# Editing a minibinder against RNA polymerase sigma-70

The target is RNA polymerase subunit sigma-70 from an unclassified Sporosarcina, possibly a single domain of it.

Target sequence: MKKRGKIKKGLVSQLKENGTTAQHHMDMVDNYLTMWDMAQALEVDFHNNGVKVMTSTGSKINPSIPEYTKTNNQMLRLLSEMGLKPVRQEPEVDPDEDY

Starting binder sequence: NLSKEEIEEAYQKYLRGQINQNLDLIEAALHVAAHVLKPGSKASKIVLKLAEKLIKKVERYLKQSKKPMKKAEKILKKYKKIYKKLKKQQ

Predicted starting complex, target first:
Amino acid sequence: MKKRGKIKKGLVSQLKENGTTAQHHMDMVDNYLTMWDMAQALEVDFHNNGVKVMTSTGSKINPSIPEYTKTNNQMLRLLSEMGLKPVRQEPEVDPDEDY
Amino acid sequence: NLSKEEIEEAYQKYLRGQINQNLDLIEAALHVAAHVLKPGSKASKIVLKLAEKLIKKVERYLKQSKKPMKKAEKILKKYKKIYKKLKKQQ
Repeated sequence: MKKRGKIKKGLVSQLKENGTTAQHHMDMVDNYLTMWDMAQALEVDFHNNGVKVMTSTGSKINPSIPEYTKTNNQMLRLLSEMGLKPVRQEPEVDPDEDY
Repeated sequence: NLSKEEIEEAYQKYLRGQINQNLDLIEAALHVAAHVLKPGSKASKIVLKLAEKLIKKVERYLKQSKKPMKKAEKILKKYKKIYKKLKKQQ
């Protein structure tokens, strides 16, 4: 909810600091946020259904967990292609910046 | 000082990169919806909407591409079929 908006704002701020403002950079930010949305859906899944699932041979890891890791790795690759660094989780957002 | 032709060439290279990147993201989303999440779950429906958004983005990029991208079009057609099948299973 608000966290998604803070992530977007942080990525846009880094792009502005790098002197990049083209529409294609905004498309890359959108791709990152799309993968973030998928990661959230996977996290909800393993929180609701548990870390392990039962099989005929015993318990094994919920497949949402390794997939969550793969999604995060893809997000890191997207950041690298944008020339950016991961946005900090703690929310101290800068106030107004002039335009 | 870049010419209009040089700017257009750079944009076409960007489109090809974006098409390939978004095809990878579509594959990831379809895999999650098909094999990881329970069909009909809230999470699965969310992921399928993400896949749809990415598919439409690739369609838009392909329309802007000056060079034929036959491989990408074939892959997108495959992903669209998978998407439609998964959506029916919701």

Every structure and binding outcome here is predicted by computation rather than measured.

## Round 1

The starting binder, our current lead, takes two edits: Tyr14 to Arg and Leu37 to Arg. The predicted verdict is strongly destabilizing for binding. In the lead, Tyr14 rests against target His24 and Met28 and hydrogen-bonds to the His24 backbone, while the binder's loop residue Leu37 meets target Asp45. The variant cannot be placed reliably on the target, and neither edit can be blamed alone. Both are discarded.

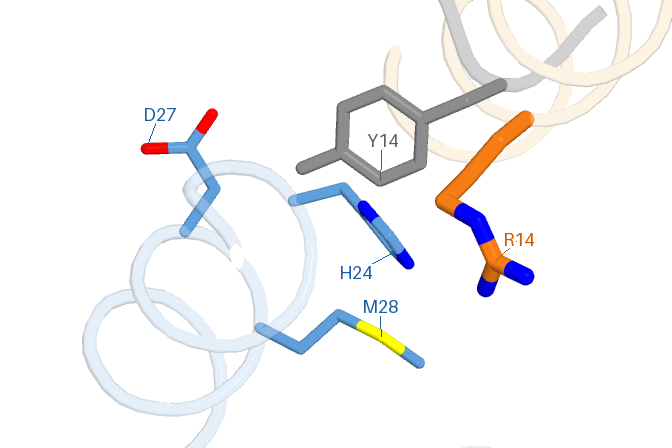
Tyr14 to Arg beside target His24, Asp27 and Met28, with the old side chain gray, the new one orange and target residues blue. Dashes in these pictures mark polar contacts in a single prediction; a bond that most other predictions lack is treated as absent in the text.

## Round 2

Predicted binding, given Leu37 to Lys and Lys57 to Thr, drops sharply. Lys57, on the binder's second helix, forms a salt bridge with target Asp30 and a hydrogen bond with target Asn31. Threonine is uncharged and probably too short to replace it, but no dependable complex emerges to show this, and the loop edit may contribute. The lead stands.

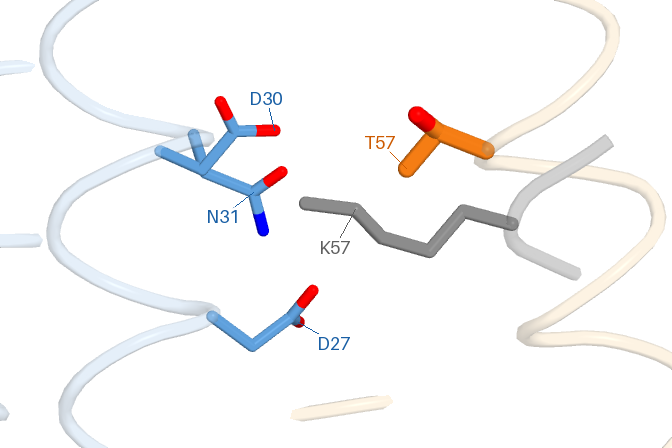
Lys57 to Thr near target Asp27, Asp30 and Asn31.

## Round 3

Let's talk about Arg60 to Tyr. It is predicted to hurt binding and is not kept. On the second helix, Arg60 only grazes target Asp27, and tyrosine finds no lasting contact. The binder's neighboring Tyr61 loses its hydrogen bond to that aspartate, which suggests an indirect cost.

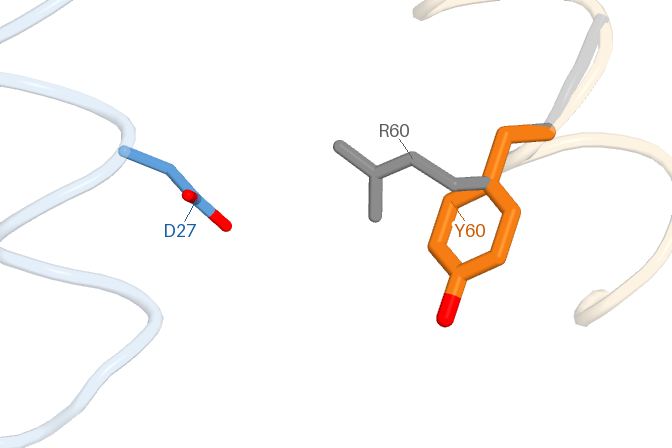
Arg60 to Tyr beside target Asp27.

## Round 4

If Ala29 to Val and Val36 to Lys are applied, binding is expected to go far down. On the binder's first helix, Ala29 brushes target Met38, and Val36 nestles against target Pro63, Ser64 and Glu67. A long, charged lysine may fit that patch poorly, though with two edits and no trustworthy placement the cause stays open. The pair is dropped.

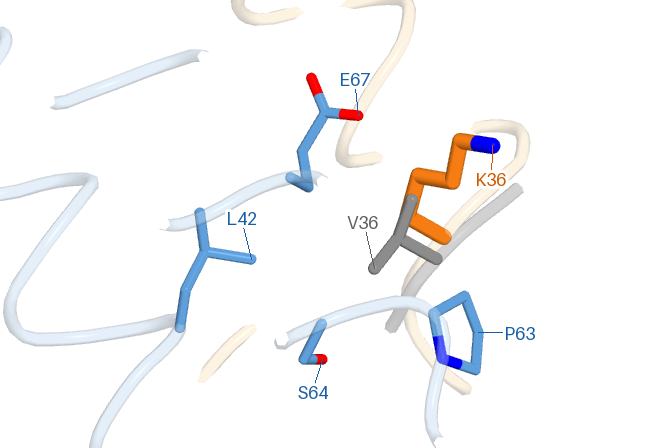
Val36 to Lys among target Leu42, Pro63, Ser64 and Glu67.

## Round 5

The edit is Val32 to Tyr, and the computed verdict is heavily destabilizing for binding. Val32, on the first helix, sits against target Met38, Leu42 and Glu67. The variant has no convincing bound arrangement, plausibly because an aromatic ring overfills a space suited to valine. Valine stays.

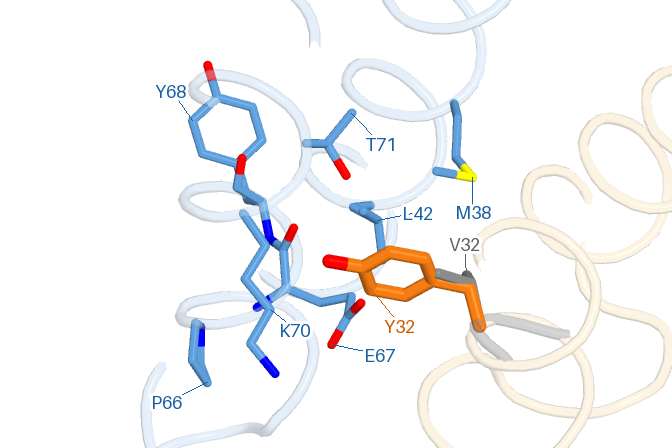
Val32 to Tyr, laid onto the earlier design's pose, with target residues including Met38, Leu42 and Glu67.

## Round 6

With Gln21 to Lys and Leu54 to Tyr, modelled binding falls steeply. The binder's Gln21 hydrogen-bonds to target Asn31 and Glu81 and leans on target Leu78, while its Leu54 covers target Thr34. Lysine cannot accept a hydrogen bond as glutamine can, and tyrosine adds bulk. Either could explain why the variant finds no clear seat on the target. Neither is kept.

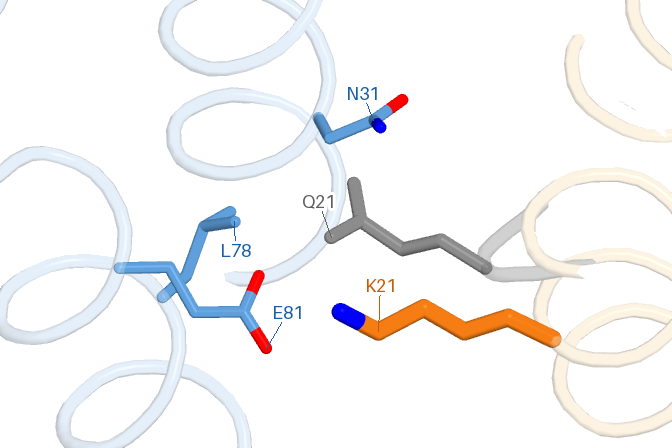
Gln21 to Lys near target Asn31, Leu78 and Glu81.

## Round 7

Consider Ala29 to Tyr. It greatly hurts predicted binding and is set aside. The binder's alanine makes only glancing contact with target Met38, but light contact need not mean room for a large ring. Crowding is a reasonable guess, with no reliable complex to confirm it.

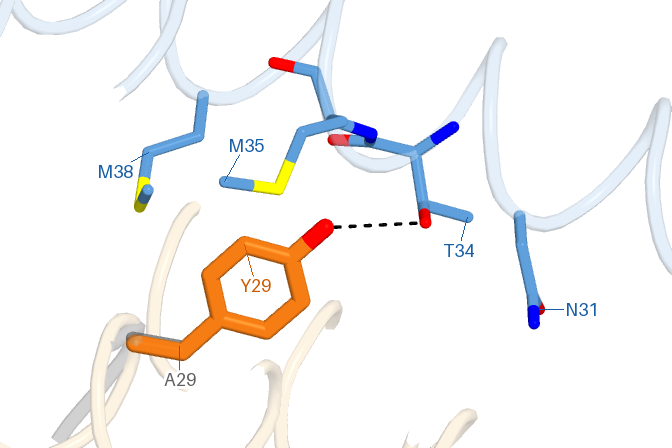
Ala29 to Tyr beside target Asn31, Thr34, Met35 and Met38.

## Round 8

If the binder takes Ala28 to Tyr, computed binding goes down sharply. Ala28, on the first helix, lies just within reach of target Met38 and Gln74. With tyrosine the binder's placement becomes uncertain, perhaps because the broad, rigid ring cannot fit between the helices. The starting design remains the current lead.

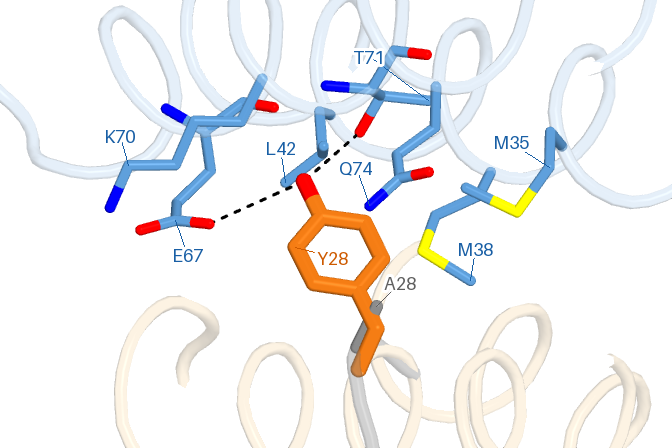
Ala28 to Tyr among target residues including Met38, Thr71 and Gln74.

## Round 9

The edit is Leu37 to Lys, this time alone. The predicted verdict is destabilizing for binding, so leucine stays. The loop position trades packing against target Asp45 for a faint touch on target Met54, and the binder shifts. Its Tyr14 gains contacts with target Asp27 and Met28, but its Gln21 and Leu25 lose interactions with target Asn31, and Gln21 leaves target Leu78. Leucine seems to help hold the binder in register.

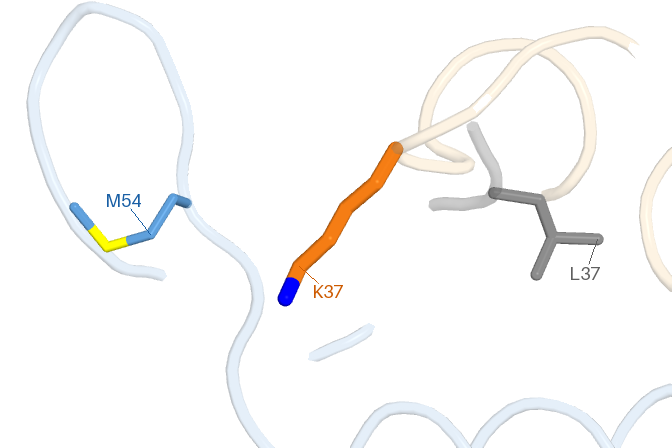
Leu37 to Lys near target Met54, with the old binder laid onto the new pose.

## Round 10

Expected binding, given Asn22 to Gln and Tyr61 to Arg, drops. Binder position 22 skims target Asn31 either way. Arg61 replaces a hydrogen bond to target Asp27 with a salt bridge, but binder Lys53 loses its own bridge to target Asp30, and binder Leu25 leaves target Gln74. These losses may outweigh the new charge pair. The lead is unchanged.

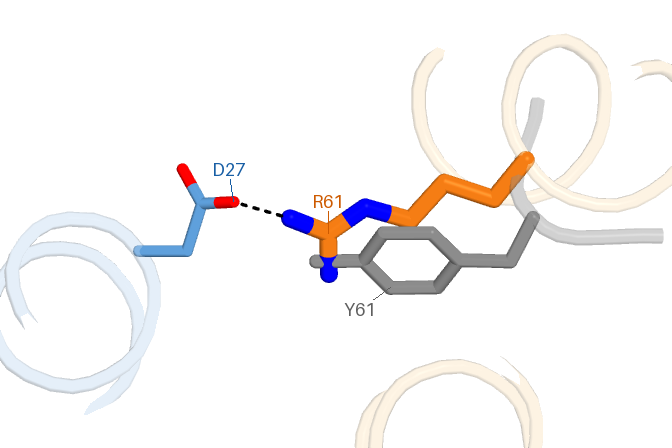
Tyr61 to Arg beside target Asp27.

## Round 11

Let's turn to Ala28 to Gln. It is predicted to help binding. Where alanine hardly reached the target, glutamine lies against target Met38 and hydrogen-bonds to target Thr71. Unlike the tyrosine of round 8, it is slim and flexible, which probably lets it fill the gap and bring its amide to a polar partner. This variant becomes the current lead.

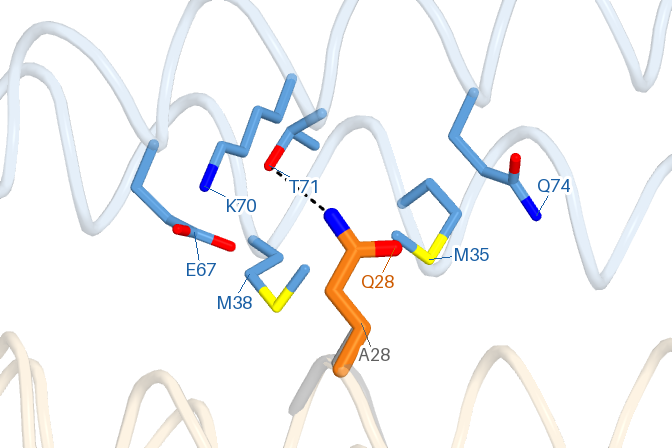
Ala28 to Gln among target residues including Met38, Thr71 and Gln74.

## Round 12

If Lys53 to Gln is applied, predicted binding goes far down. Lys53, on the second helix, sits near the like-charged target Arg4, but it also forms a salt bridge with target Asp30 and both touches and hydrogen-bonds to target Thr34. Glutamine holds none of these contacts, and binder Gln21 and Leu25 lose some packing, although binder Gln28 gains hydrogen bonds. Lysine's attractions appear to outweigh its repulsion, and it is retained.

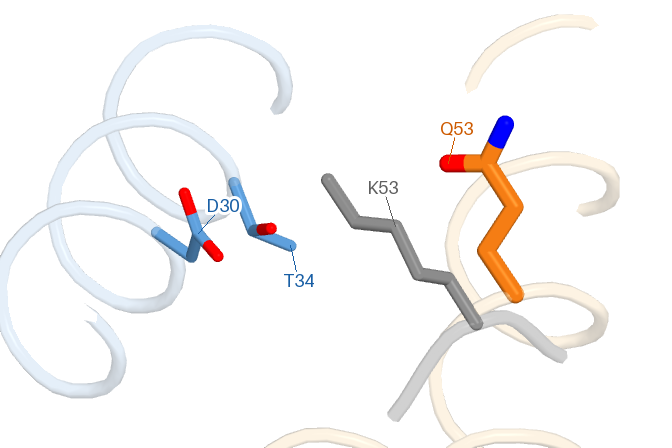
Lys53 to Gln near target Asp30 and Thr34.

## Round 13

The edits are Gln18 to Met and Asn22 to Thr, and the modelled verdict is stabilizing for binding. In the current lead, both first-helix positions make only marginal contact. Met18 now settles against target Asp27 and Met28, Thr22 hydrogen-bonds to target Asn31, and binder Tyr11 gains contact with target His24. Added packing and the new bond may both contribute. The pair is carried forward with Gln28.

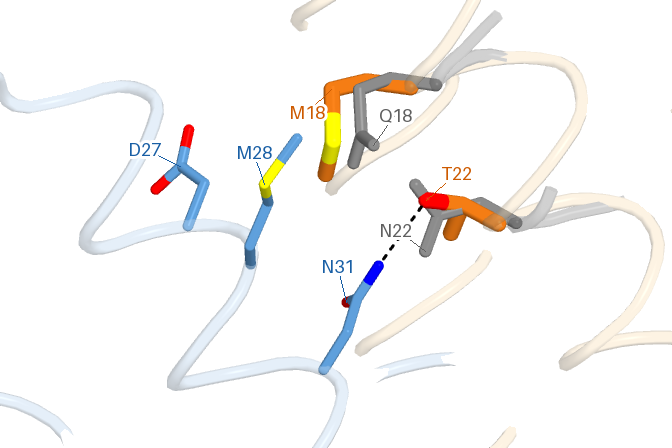
Gln18 to Met and Asn22 to Thr beside target Asp27, Met28 and Asn31.

## Round 14

Computed binding, given Met18 to Ser and Val36 to Ile, falls a long way. Serine gives up methionine's packing against target Asp27 and Met28, while isoleucine keeps valine's target partners, Pro63, Ser64 and Glu67. Binder Leu25, Leu37 and Lys53 also lose contacts. The short serine is the likelier cause, but isoleucine's extra bulk is not tested alone. Both are dropped.

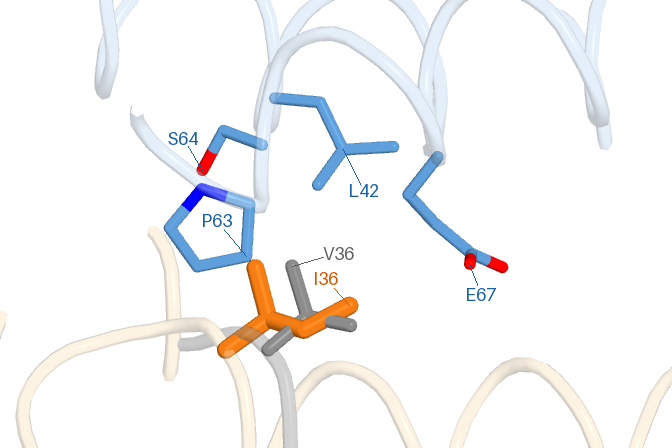
Val36 to Ile among target Leu42, Pro63, Ser64 and Glu67.

## Round 15

Let's look at Gln21 to Met with Lys53 to Arg. Together they badly hurt predicted binding. Met21 still touches target Leu78 but lacks the amide that bonded to target Asn31 and Glu81. Arg53 keeps the positive charge yet loses its hold on target Asp30 and Thr34. Similar size or charge apparently does not guarantee the same polar contacts. The lead stands.

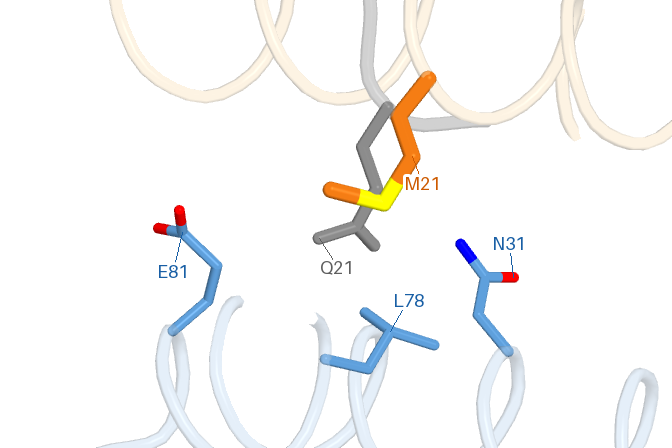
Gln21 to Met near target Asn31, Leu78 and Glu81.

## Round 16

If Ser65 to Ala is applied, binding is expected to stay about flat. This position lies in a binder loop, and neither side chain makes lasting contact with the target, which likely explains the indifference. The edit is not adopted.

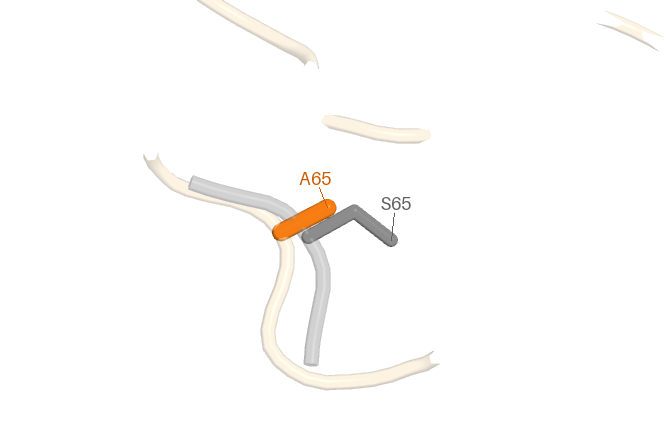
Ser65 to Ala, with no target residue close enough to draw.

## Round 17

For Val32 to Trp with Leu54 to Tyr, the predicted verdict is strongly destabilizing for binding. Large rings replace the side chains that meet target Met38, Leu42 and Glu67 at one site and target Thr34 at the other, and no credible complex results. Crowding would be consistent with rounds 5 and 6, though Tyr54 is never tested alone. Neither edit is kept.

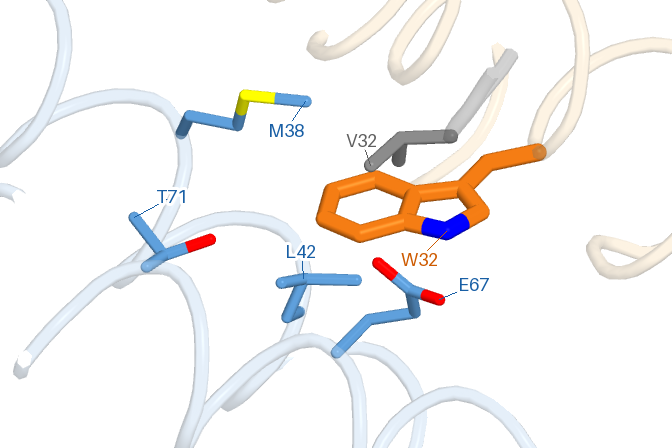
Val32 to Trp among target Met38, Leu42, Glu67 and Thr71.

## Round 18

Given Gln21 to Trp and Val32 to Ile, modelled binding drops steeply. Trp21 spreads over target Met28, Asn31 and Leu78 but forfeits the hydrogen bonds to Asn31 and Glu81. Ile32 keeps valine's partners, while binder Tyr11, Met18 and Leu25 lose some packing. The lost bonds may matter most, although isoleucine could share the blame. The lead is unchanged.

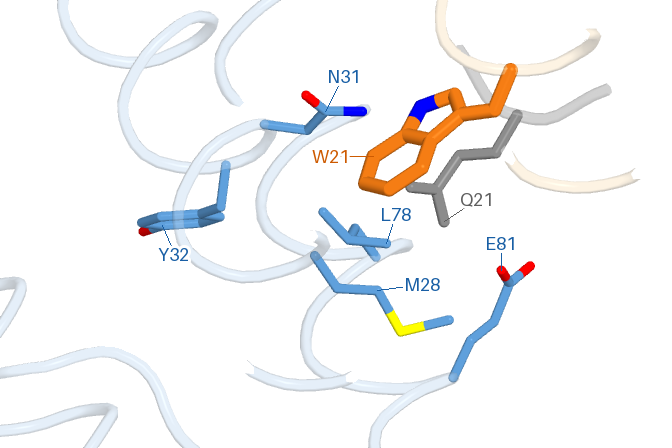
Gln21 to Trp beside target Met28, Asn31, Tyr32, Leu78 and Glu81.

## Round 19

Let's talk about Ala29 to Val and Lys42 to Pro. They are predicted to help binding, and both join the lead. Val29 fits against target Met35 and Met38, a nonpolar surface suited to a small hydrophobic side chain. Binder Tyr14 gains a hydrogen bond to target Asp27, binder Leu25 reaches target Leu78, and binder Gln28 moves its hydrogen bond from target Thr71 to Gln74.

Binder position 42, early in the second helix, has no stable target contact before or after, but proline could act through the fold, so valine cannot take sole credit. The result does point to Lys36 as the likelier problem in round 4.

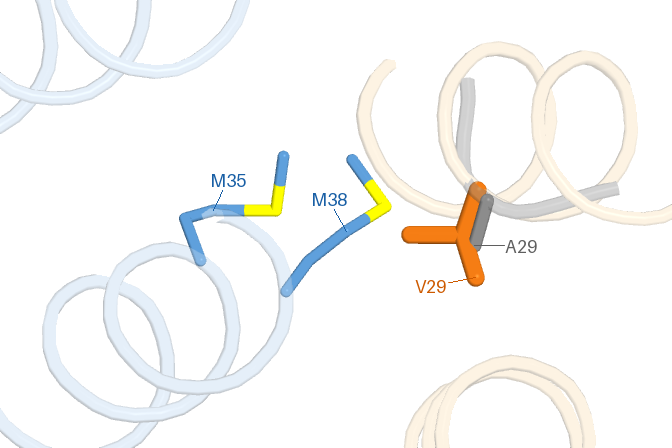
Ala29 to Val beside target Met35 and Met38.

## What this target wants from a binder

The best design is the lead from round 19, carrying Gln18 to Met, Asn22 to Thr, Ala28 to Gln, Ala29 to Val and Lys42 to Pro. It is predicted to bind far better than the start, with a confidently modelled interface.

Final binder sequence: NLSKEEIEEAYQKYLRGMINQTLDLIEQVLHVAAHVLKPGSPASKIVLKLAEKLIKKVERYLKQSKKPMKKAEKILKKYKKIYKKLKKQQ

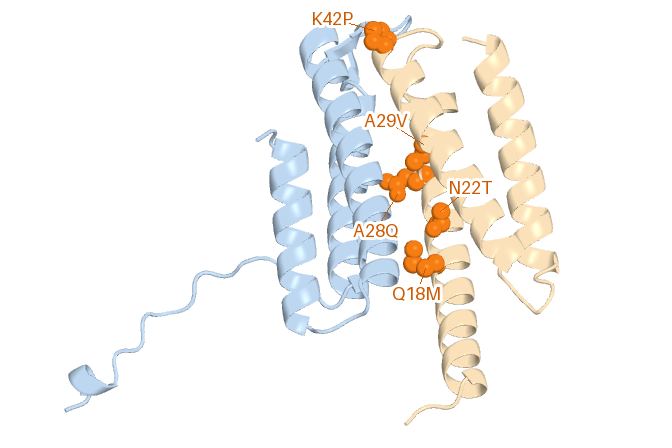
The whole final complex, with the target pale blue, the binder pale orange and side chains that differ from the start as orange spheres.

The predictions favor a first helix that lays modest hydrophobic side chains along the target. Binder Leu25, Val29 and Val32 cover the stretch around target Met35, Met38 and Leu42, with binder Val36 by target Pro63 and the loop's Leu37 by target Asp45. At the other end, binder Tyr11, Tyr14 and Met18 cover target His24, Asp27 and Met28. Between them, neutral polar residues are favored: binder Gln21 for target Asn31 and Glu81, Thr22 for target Asn31, and Gln28 for target Gln74 or Thr71.

On the second helix, the favored design keeps binder Ala43, Val47, Leu50 and Leu54 against the target surface from Thr34 to Ala41. Binder Lys53 and Lys57 pair with target Asp30, and binder Tyr61 hydrogen-bonds to target Asp27.

The predictions argue against aromatic rings at binder positions 28, 29 and 32, lysine at 37, tyrosine at 60, and replacing Lys53. Paired edits also caution, less directly, against lysine at 36 or giving up Gln21. The predicted gains come where lightly touching positions acquire moderately sized side chains that match the nearby surface, while the established contacts stay in place.